# Substitutions in a nanobody against an Xcc1710-like domain

The target is an Xcc1710-like domain-containing protein from Gammaproteobacteria.

Target sequence: MNFSLADSADGFNIQAFEPGEIRINERIFTRNLILTPEKLLEDWPAEDVASLQDTHFEAILELAPDILLLGTGERQIFPSAACYANLMSRRIGIEIMDTAAACRTYNILAAEDRRVAAALLLR

Starting nanobody, numbered sequentially along the chain: DVQLVESGGGLVQPGGSLRLSCAASGRTDDLYAMGWFRQAPGKEREFIGAISLLLGTTYYALSEKGRFTISRDNSKNTLYLQMNSLRPEDTAVYYCAASLGLATPEPELYDYWGQGTLVTVSS

Here is the predicted structure of the unmutated complex.
Amino acid sequence: MNFSLADSADGFNIQAFEPGEIRINERIFTRNLILTPEKLLEDWPAEDVASLQDTHFEAILELAPDILLLGTGERQIFPSAACYANLMSRRIGIEIMDTAAACRTYNILAAEDRRVAAALLLR
Amino acid sequence: DVQLVESGGGLVQPGGSLRLSCAASGRTDDLYAMGWFRQAPGKEREFIGAISLLLGTTYYALSEKGRFTISRDNSKNTLYLQMNSLRPEDTAVYYCAASLGLATPEPELYDYWGQGTLVTVSS
């Protein structure tokens, strides 16, 4: 997995979001992604909630955040429990919400210096 | 070693309101989520909503239309379900549940359950 590292002291900040498009540190992304304040994974292969599998969260295990925010698109949709069982065994807190809410929550937690990761389905 | 006791059920007329309570006792420090389910006669147990004890985020079933509100009193380890505009189809046994894992609509992921409280909505 190839992470991009943040260039600024403030880290990765989500500046705008609409379905299908997200702006992070002045760049526009249109594909599903994972970010922390320090690292960005642009090519997260998850397509939608229904197809999520535990292998889609291998990056999260490596990042080892305290909190994972899963943005499920335009609506809150709970994935199958099997896809995040390994995260629960690592005591990673998991919060599931629509992606717009996840973006707002990520910025708040990052500003509080919390160890947060956001896995975002843009649609 | 966690006990959940629901209260507040009873008979109410259509359009009325009830507030259910769920008191948690025992080893509650490791709980991650608490939630409400209900089961009407002849139906499967239905998720109403849950609250994350990590961020205080509330989660509601997609079918929920804002008549029910989940809240918590941290000082008393008590979860509440405020039910407004009650209808005969809300008649069910209401269950409180708690999880060591996450807030989820999947009842099999909840580690502790109350005995239930009956709510009857009848004209």

All the structures and changes in binding described here come from computation, and none has been measured.

## CDR1 and CDR2 at the target strands

The first variant is Y32F/L55R. In the starting design, binder Y32 lies against target G93 and hydrogen-bonds to the backbone of I94, while binder L55 rests on target E95 and L109. The variant is a poorer predicted binder, and the model cannot place it on the target with confidence. Phenylalanine lacks tyrosine's hydrogen-bonding hydroxyl, and arginine puts a charge where a nonpolar side chain sat. Either could be responsible, since they change together. The starting design remains the running best.

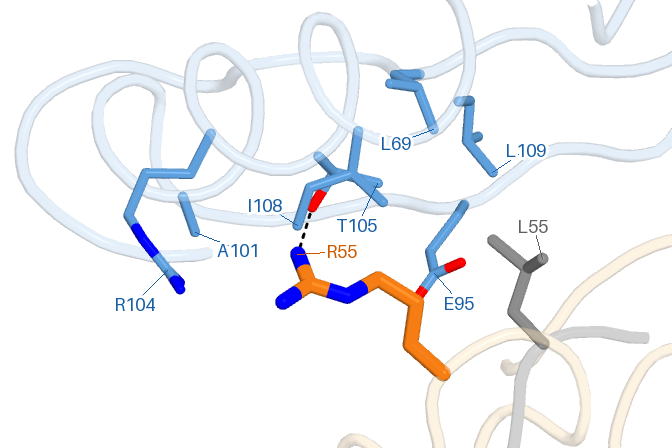
The L55R substitution, with the old side chain in gray, the new one in orange and target residues, including E95, T105 and L109, in blue. Dashes in these pictures mark polar contacts in a single prediction; a bond that most other predictions lack is treated as absent in the text.

T58P alters a CDR2 threonine that has no consistent contact with the target. Computed binding goes down, and no reliable complex emerges. Lost contacts do not explain this. Proline restricts the backbone and removes its amide hydrogen, so it may disturb the neighboring binder Y59, which meets target Q76, F78, E95 and I96.

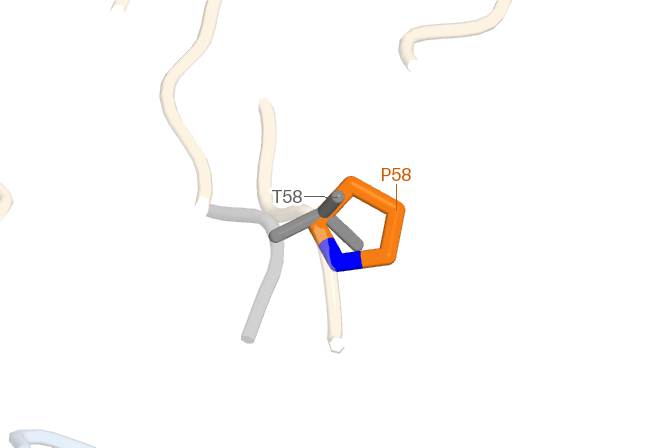
The T58P substitution, with no target residue near enough to be drawn.

## CDR3 beside target A81

Binder E106 touches target A81, a helical residue, and hydrogen-bonds to its backbone. With E106M, the design ranks worse than the running best. Its position on the target becomes uncertain. Methionine has no carboxylate to accept that hydrogen bond, and its flexible side chain may offer too little packing in exchange.

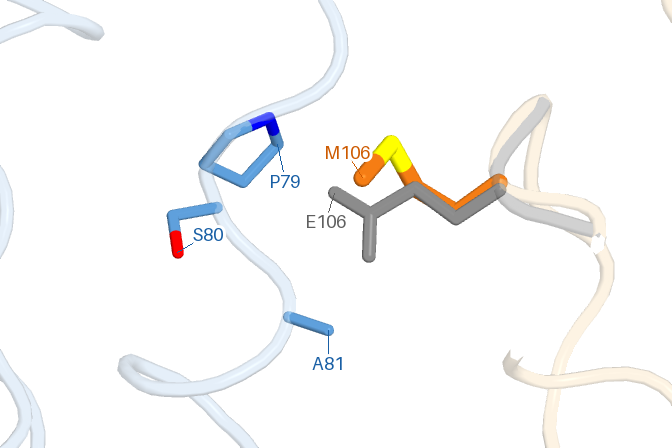
The E106M variant laid onto the earlier design's pose, beside target P79, S80 and A81.

## Nonpolar side chains in CDR2 and CDR3

L55F puts an aromatic ring in place of the binder leucine that lies on target E95 and L109. By the model, this variant is less likely to bind, and it settles into no dependable pose. Both residues are hydrophobic, so shape is the likelier problem: a broad, rigid ring may not fit the space that leucine occupies.

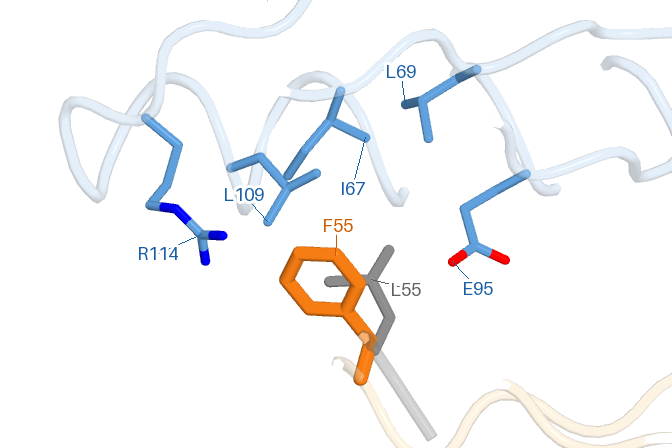
The L55F variant superimposed on the earlier design's pose, with target I67, L69, E95, L109 and R114.

L54F makes the same exchange one residue earlier, where the binder leucine contacts I67 on a target strand. This variant is a better predicted binder and becomes the running best. F54 keeps the contact with I67 and also reaches target R114. Elsewhere, binder Y32 gains packing against target E95, while binder Y59 loses its hydrogen bond to the backbone of target I96. The larger ring probably helps by spanning more surface between I67 and R114. The same substitution can thus have opposite predicted effects at adjacent positions.

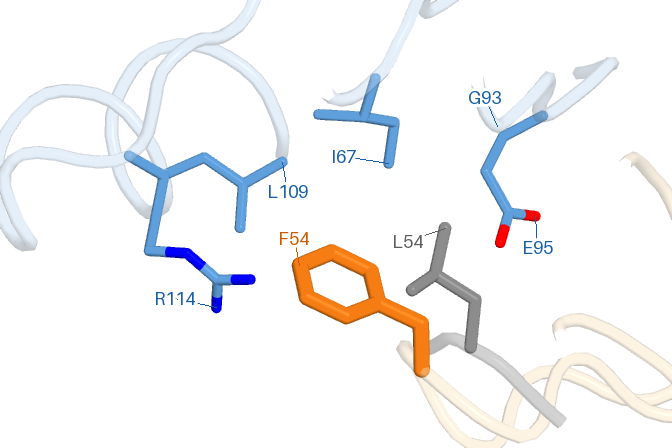
The L54F substitution among target I67, G93, E95, L109 and R114.

In CDR3, binder L102 sits on a hydrophobic patch formed by target Y84, M88 and I94, and L102V shortens it by one carbon. Computed binding goes up, so the substitution is carried forward with L54F. Valine touches the same residues, which leaves the gain unexplained by contacts alone. One possibility is that its compact, beta-branched side chain covers the patch with less strain or less loss of freedom.

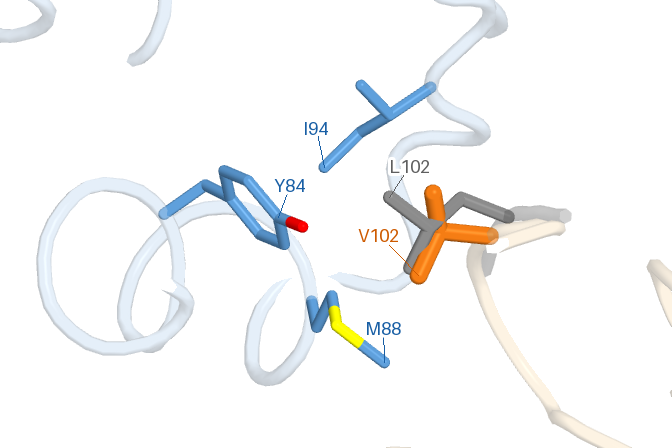
The L102V substitution next to target Y84, M88 and I94.

## Around target E95 and R91

L55K introduces lysine at a binder position where leucine now contacts target E95 and T105. The variant ranks far worse than the running best, and the model finds no convincing way to dock it. A lysine near a glutamate might seem to promise a salt bridge, but proximity does not ensure suitable geometry. More likely, the substitution gives up nonpolar packing and partly buries a charge that is better accommodated in water.

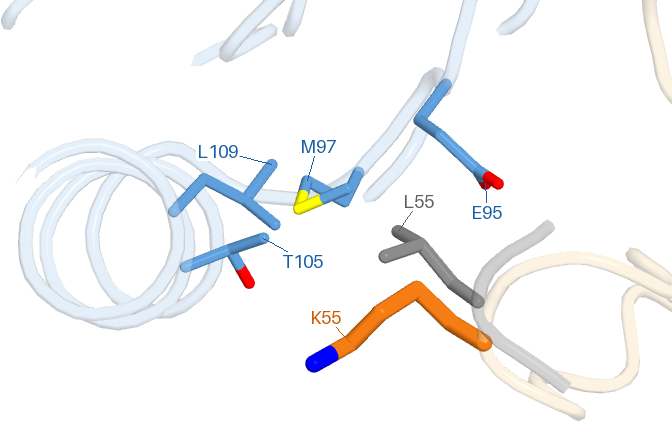
The L55K substitution with target E95, M97, T105 and L109.

D30Y replaces a CDR1 aspartate that forms a salt bridge with target R91. It is predicted to be very harmful, leaving no trustworthy picture of the complex. Tyrosine is neutral and much larger, so the simplest reading is that the charge pair matters, although difficulty in fitting the ring could contribute.

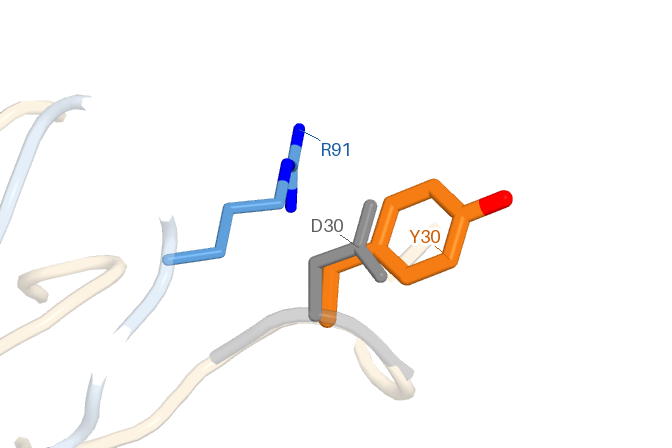
The D30Y substitution beside target R91.

L55R now appears alone, removing the binder leucine from its place against target E95 and T105. The result is a far poorer predicted binder with no well-defined pose. Arginine is therefore enough to cause a predicted loss in this background, though that does not show Y32F to have been harmless in the first variant. Together with L55F and L55K, it suggests that position 55 suits an uncharged aliphatic side chain of moderate size.

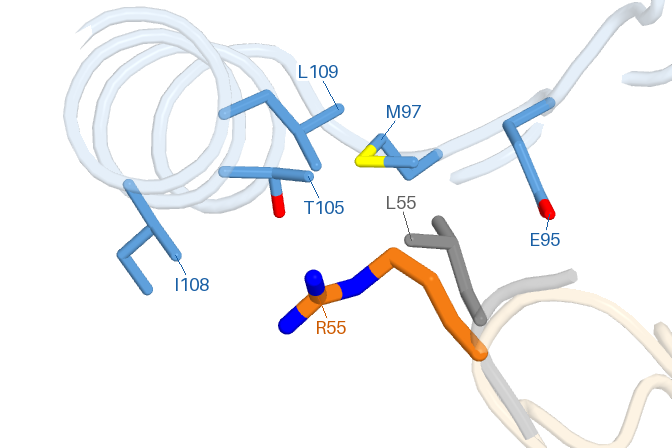
The L55R substitution among target E95, M97, T105, I108 and L109.

Binder S52 hydrogen-bonds to target E95, and S52K exchanges its short hydroxyl side chain for a long, positive one. Computed binding goes down sharply. The model gives no clear placement from which to read new contacts. Serine is already close enough to reach the glutamate, so lysine probably overshoots it and crowds the interface despite the complementary charge.

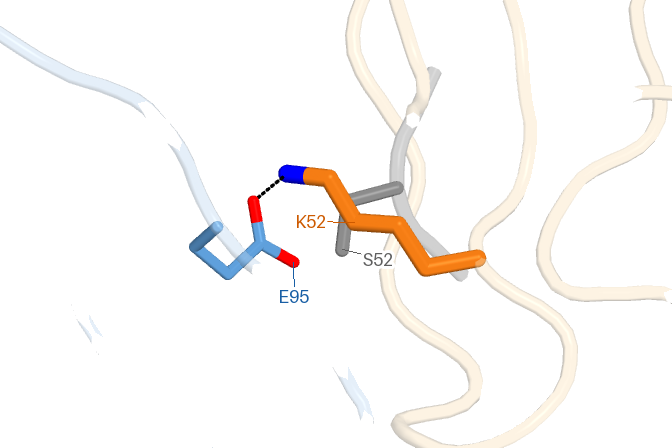
The S52K substitution next to target E95.

Y59R changes a binder tyrosine that lies against target Q76 and F78 and hydrogen-bonds to E95. By the model, the variant is far less likely to bind, and its orientation is unresolved. Arginine can donate hydrogen bonds, but it probably cannot reproduce the way a rigid ring covers F78 while holding a polar group in place. At binder positions 52, 55 and 59 alike, a positive charge near target E95 brings no predicted benefit.

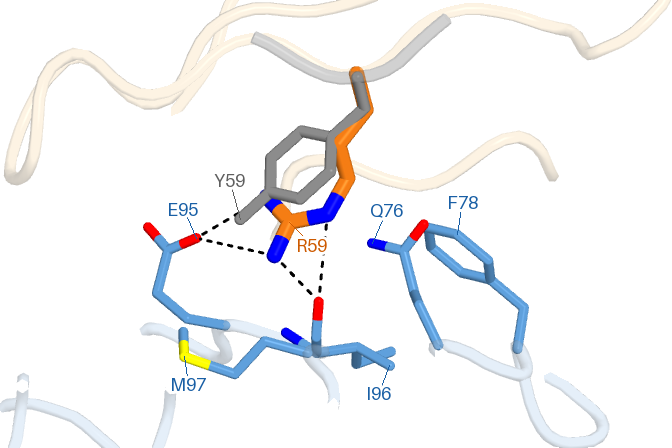
The Y59R substitution with target Q76, F78, E95, I96 and M97.

## CDR2 at target I67 and R114

In the running best, binder F54 contacts target I67, L109 and R114. F54V trades its ring for a small branched side chain, and the design ranks worse. Valine only grazes I67 and R114, and the contact with target L109 is gone. Phenylalanine is thus favored over both leucine and valine, which suggests that this position needs reach as well as hydrophobicity. F54 stays.

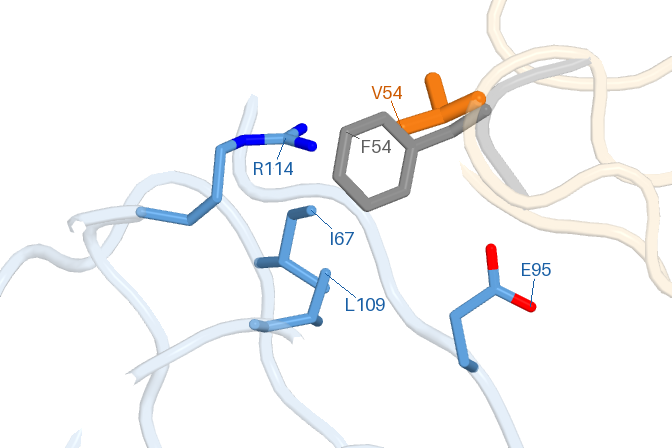
The F54V substitution among target I67, E95, L109 and R114.

## Along the target surface from F78 to I96

G101V/E106I alters two CDR3 positions. Binder G101 forms a backbone-to-backbone hydrogen bond with target I94, and binder E106 at this stage simply rests against target A81. The pair is predicted to be helpful and joins L54F and L102V in the running best.

V101 preserves the backbone hydrogen bond and adds packing against target M88 and R91, while binder V102 loses its contact with M88. Binder I106 touches target S80 as well as A81. Added nonpolar contact is a plausible cause, but neither substitution can be credited alone. The contrast with E106M is also inconclusive: isoleucine may fit better, V101 may supply the gain, or the glutamate may be easier to replace now that its hydrogen bond is absent.

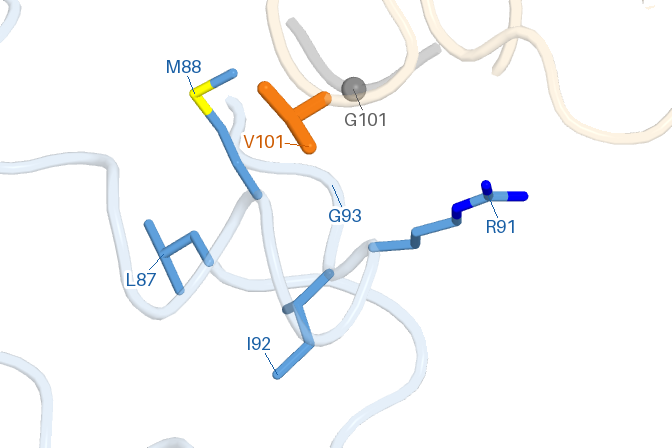
The G101V substitution with target L87, M88, R91, I92 and G93.

S52K is made again in this new background, where the binder serine still hydrogen-bonds to target E95. It ranks far worse, once more without a credible bound arrangement. The CDR3 changes apparently do nothing to make room for lysine, which strengthens the case for a small polar residue here.

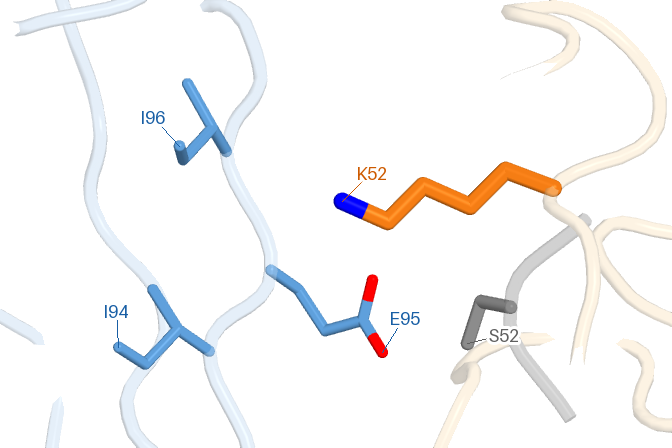
The S52K substitution beside target I94, E95 and I96.

Binder P105 lies against the ring of target F78, and P105Y offers that ring an aromatic partner. The variant is a much poorer predicted binder, and the model is unsure where it sits. Proline both packs well against aromatic rings and constrains the backbone. Tyrosine may be too large for the same space, or it may let CDR3 lose its shape.

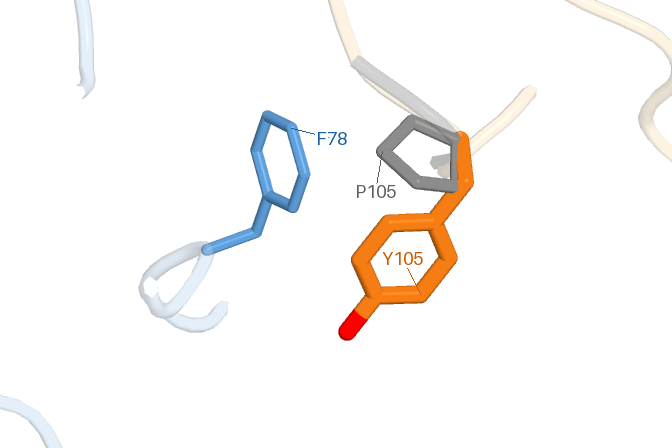
The P105Y variant laid onto the earlier design's pose, next to target F78.

A103V enlarges a CDR3 alanine that only brushes target F78. Computed binding goes down steeply. V103 makes just marginal contact with target F78, I94 and I96, while packing is lost between binder Y32 and target I67 and between binder Y59 and target F78. Because these losses occur in other loops, the added bulk may shift how the whole nanobody sits. A residue with little direct contact does not necessarily have room to grow, and A103 is retained.

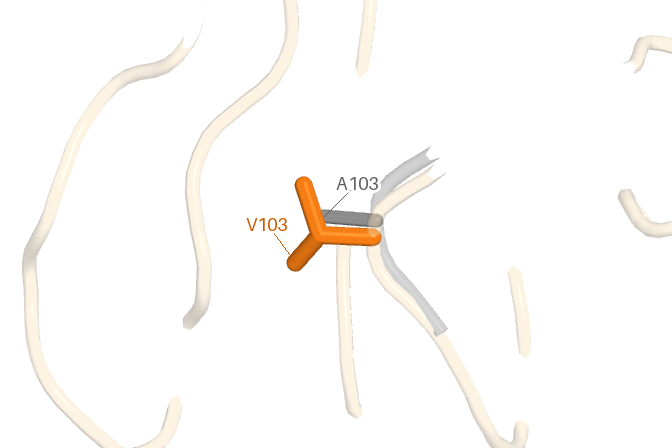
The A103V substitution, with no target residue close enough to appear.

## CDR1 at target G93 to E95

Y32W replaces a binder tyrosine that now contacts target I67, G93, I94 and E95 and hydrogen-bonds to E95. The variant is a far better predicted binder and becomes the running best. W32 lies against I67, G93 and E95, with hydrogen bonds modelled to E95 and the backbone of I94. Binder F54 gains contact with target E95, and binder Y59 exchanges its hydrogen bond to E95 for one to the backbone of target I96.

Tryptophan probably suits this site because its broad ring can lie close to the strand at G93, which has no side chain, while still providing a hydrogen-bond donor. Phenylalanine has no such donor, although Y32F was never tested alone.

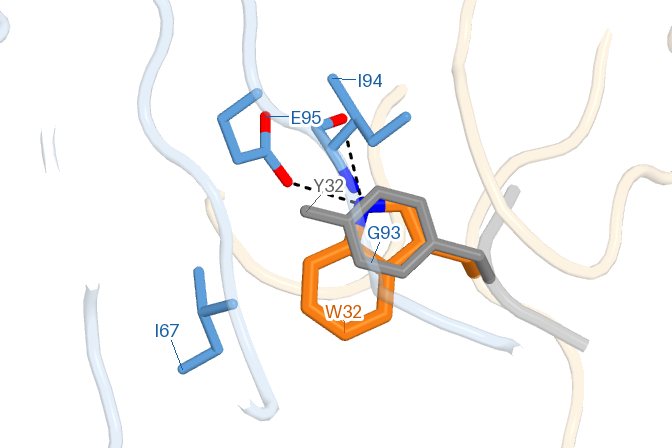
The Y32W substitution with target I67, G93, I94 and E95.

## What the target wants from a binder

The best design overall carries Y32W/L54F/G101V/L102V/E106I. It ranks far better than the start, and its interface is predicted with confidence.

Final sequence: DVQLVESGGGLVQPGGSLRLSCAASGRTDDLWAMGWFRQAPGKEREFIGAISLFLGTTYYALSEKGRFTISRDNSKNTLYLQMNSLRPEDTAVYYCAASLVVATPIPELYDYWGQGTLVTVSS

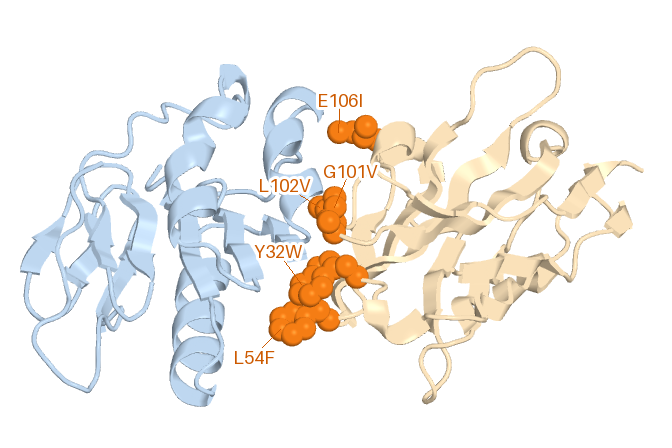
The whole final complex, with the target in pale blue, the binder in pale orange and the side chains that differ from the start as orange spheres.

The predictions favor a binder centered on the target strand from G93 to I96. Large aromatic side chains suit binder positions 32 and 54, with tryptophan on that strand and phenylalanine reaching target I67, L109 and R114. Around them, the model prefers a small hydroxyl at 52, leucine at 55 and tyrosine at 59. It also favors keeping aspartate at 30, where it can pair with target R91.

In CDR3, the favored design uses compact nonpolar residues. Binder V101 pairs its backbone with target I94, V102 covers target Y84 and I94, and P105 meets target F78. Binder I106, tested only together with V101, contacts target S80, A81 and Y84, while the binder's own L109 rests on target Y84 and M88.

The predictions argue against long, positive side chains at binder positions 52, 55 and 59, however inviting target E95 looks. They also disfavor aromatic replacements at 30, 55 and 105, proline at 58, methionine at 106, a smaller residue at 54 and extra bulk at 103.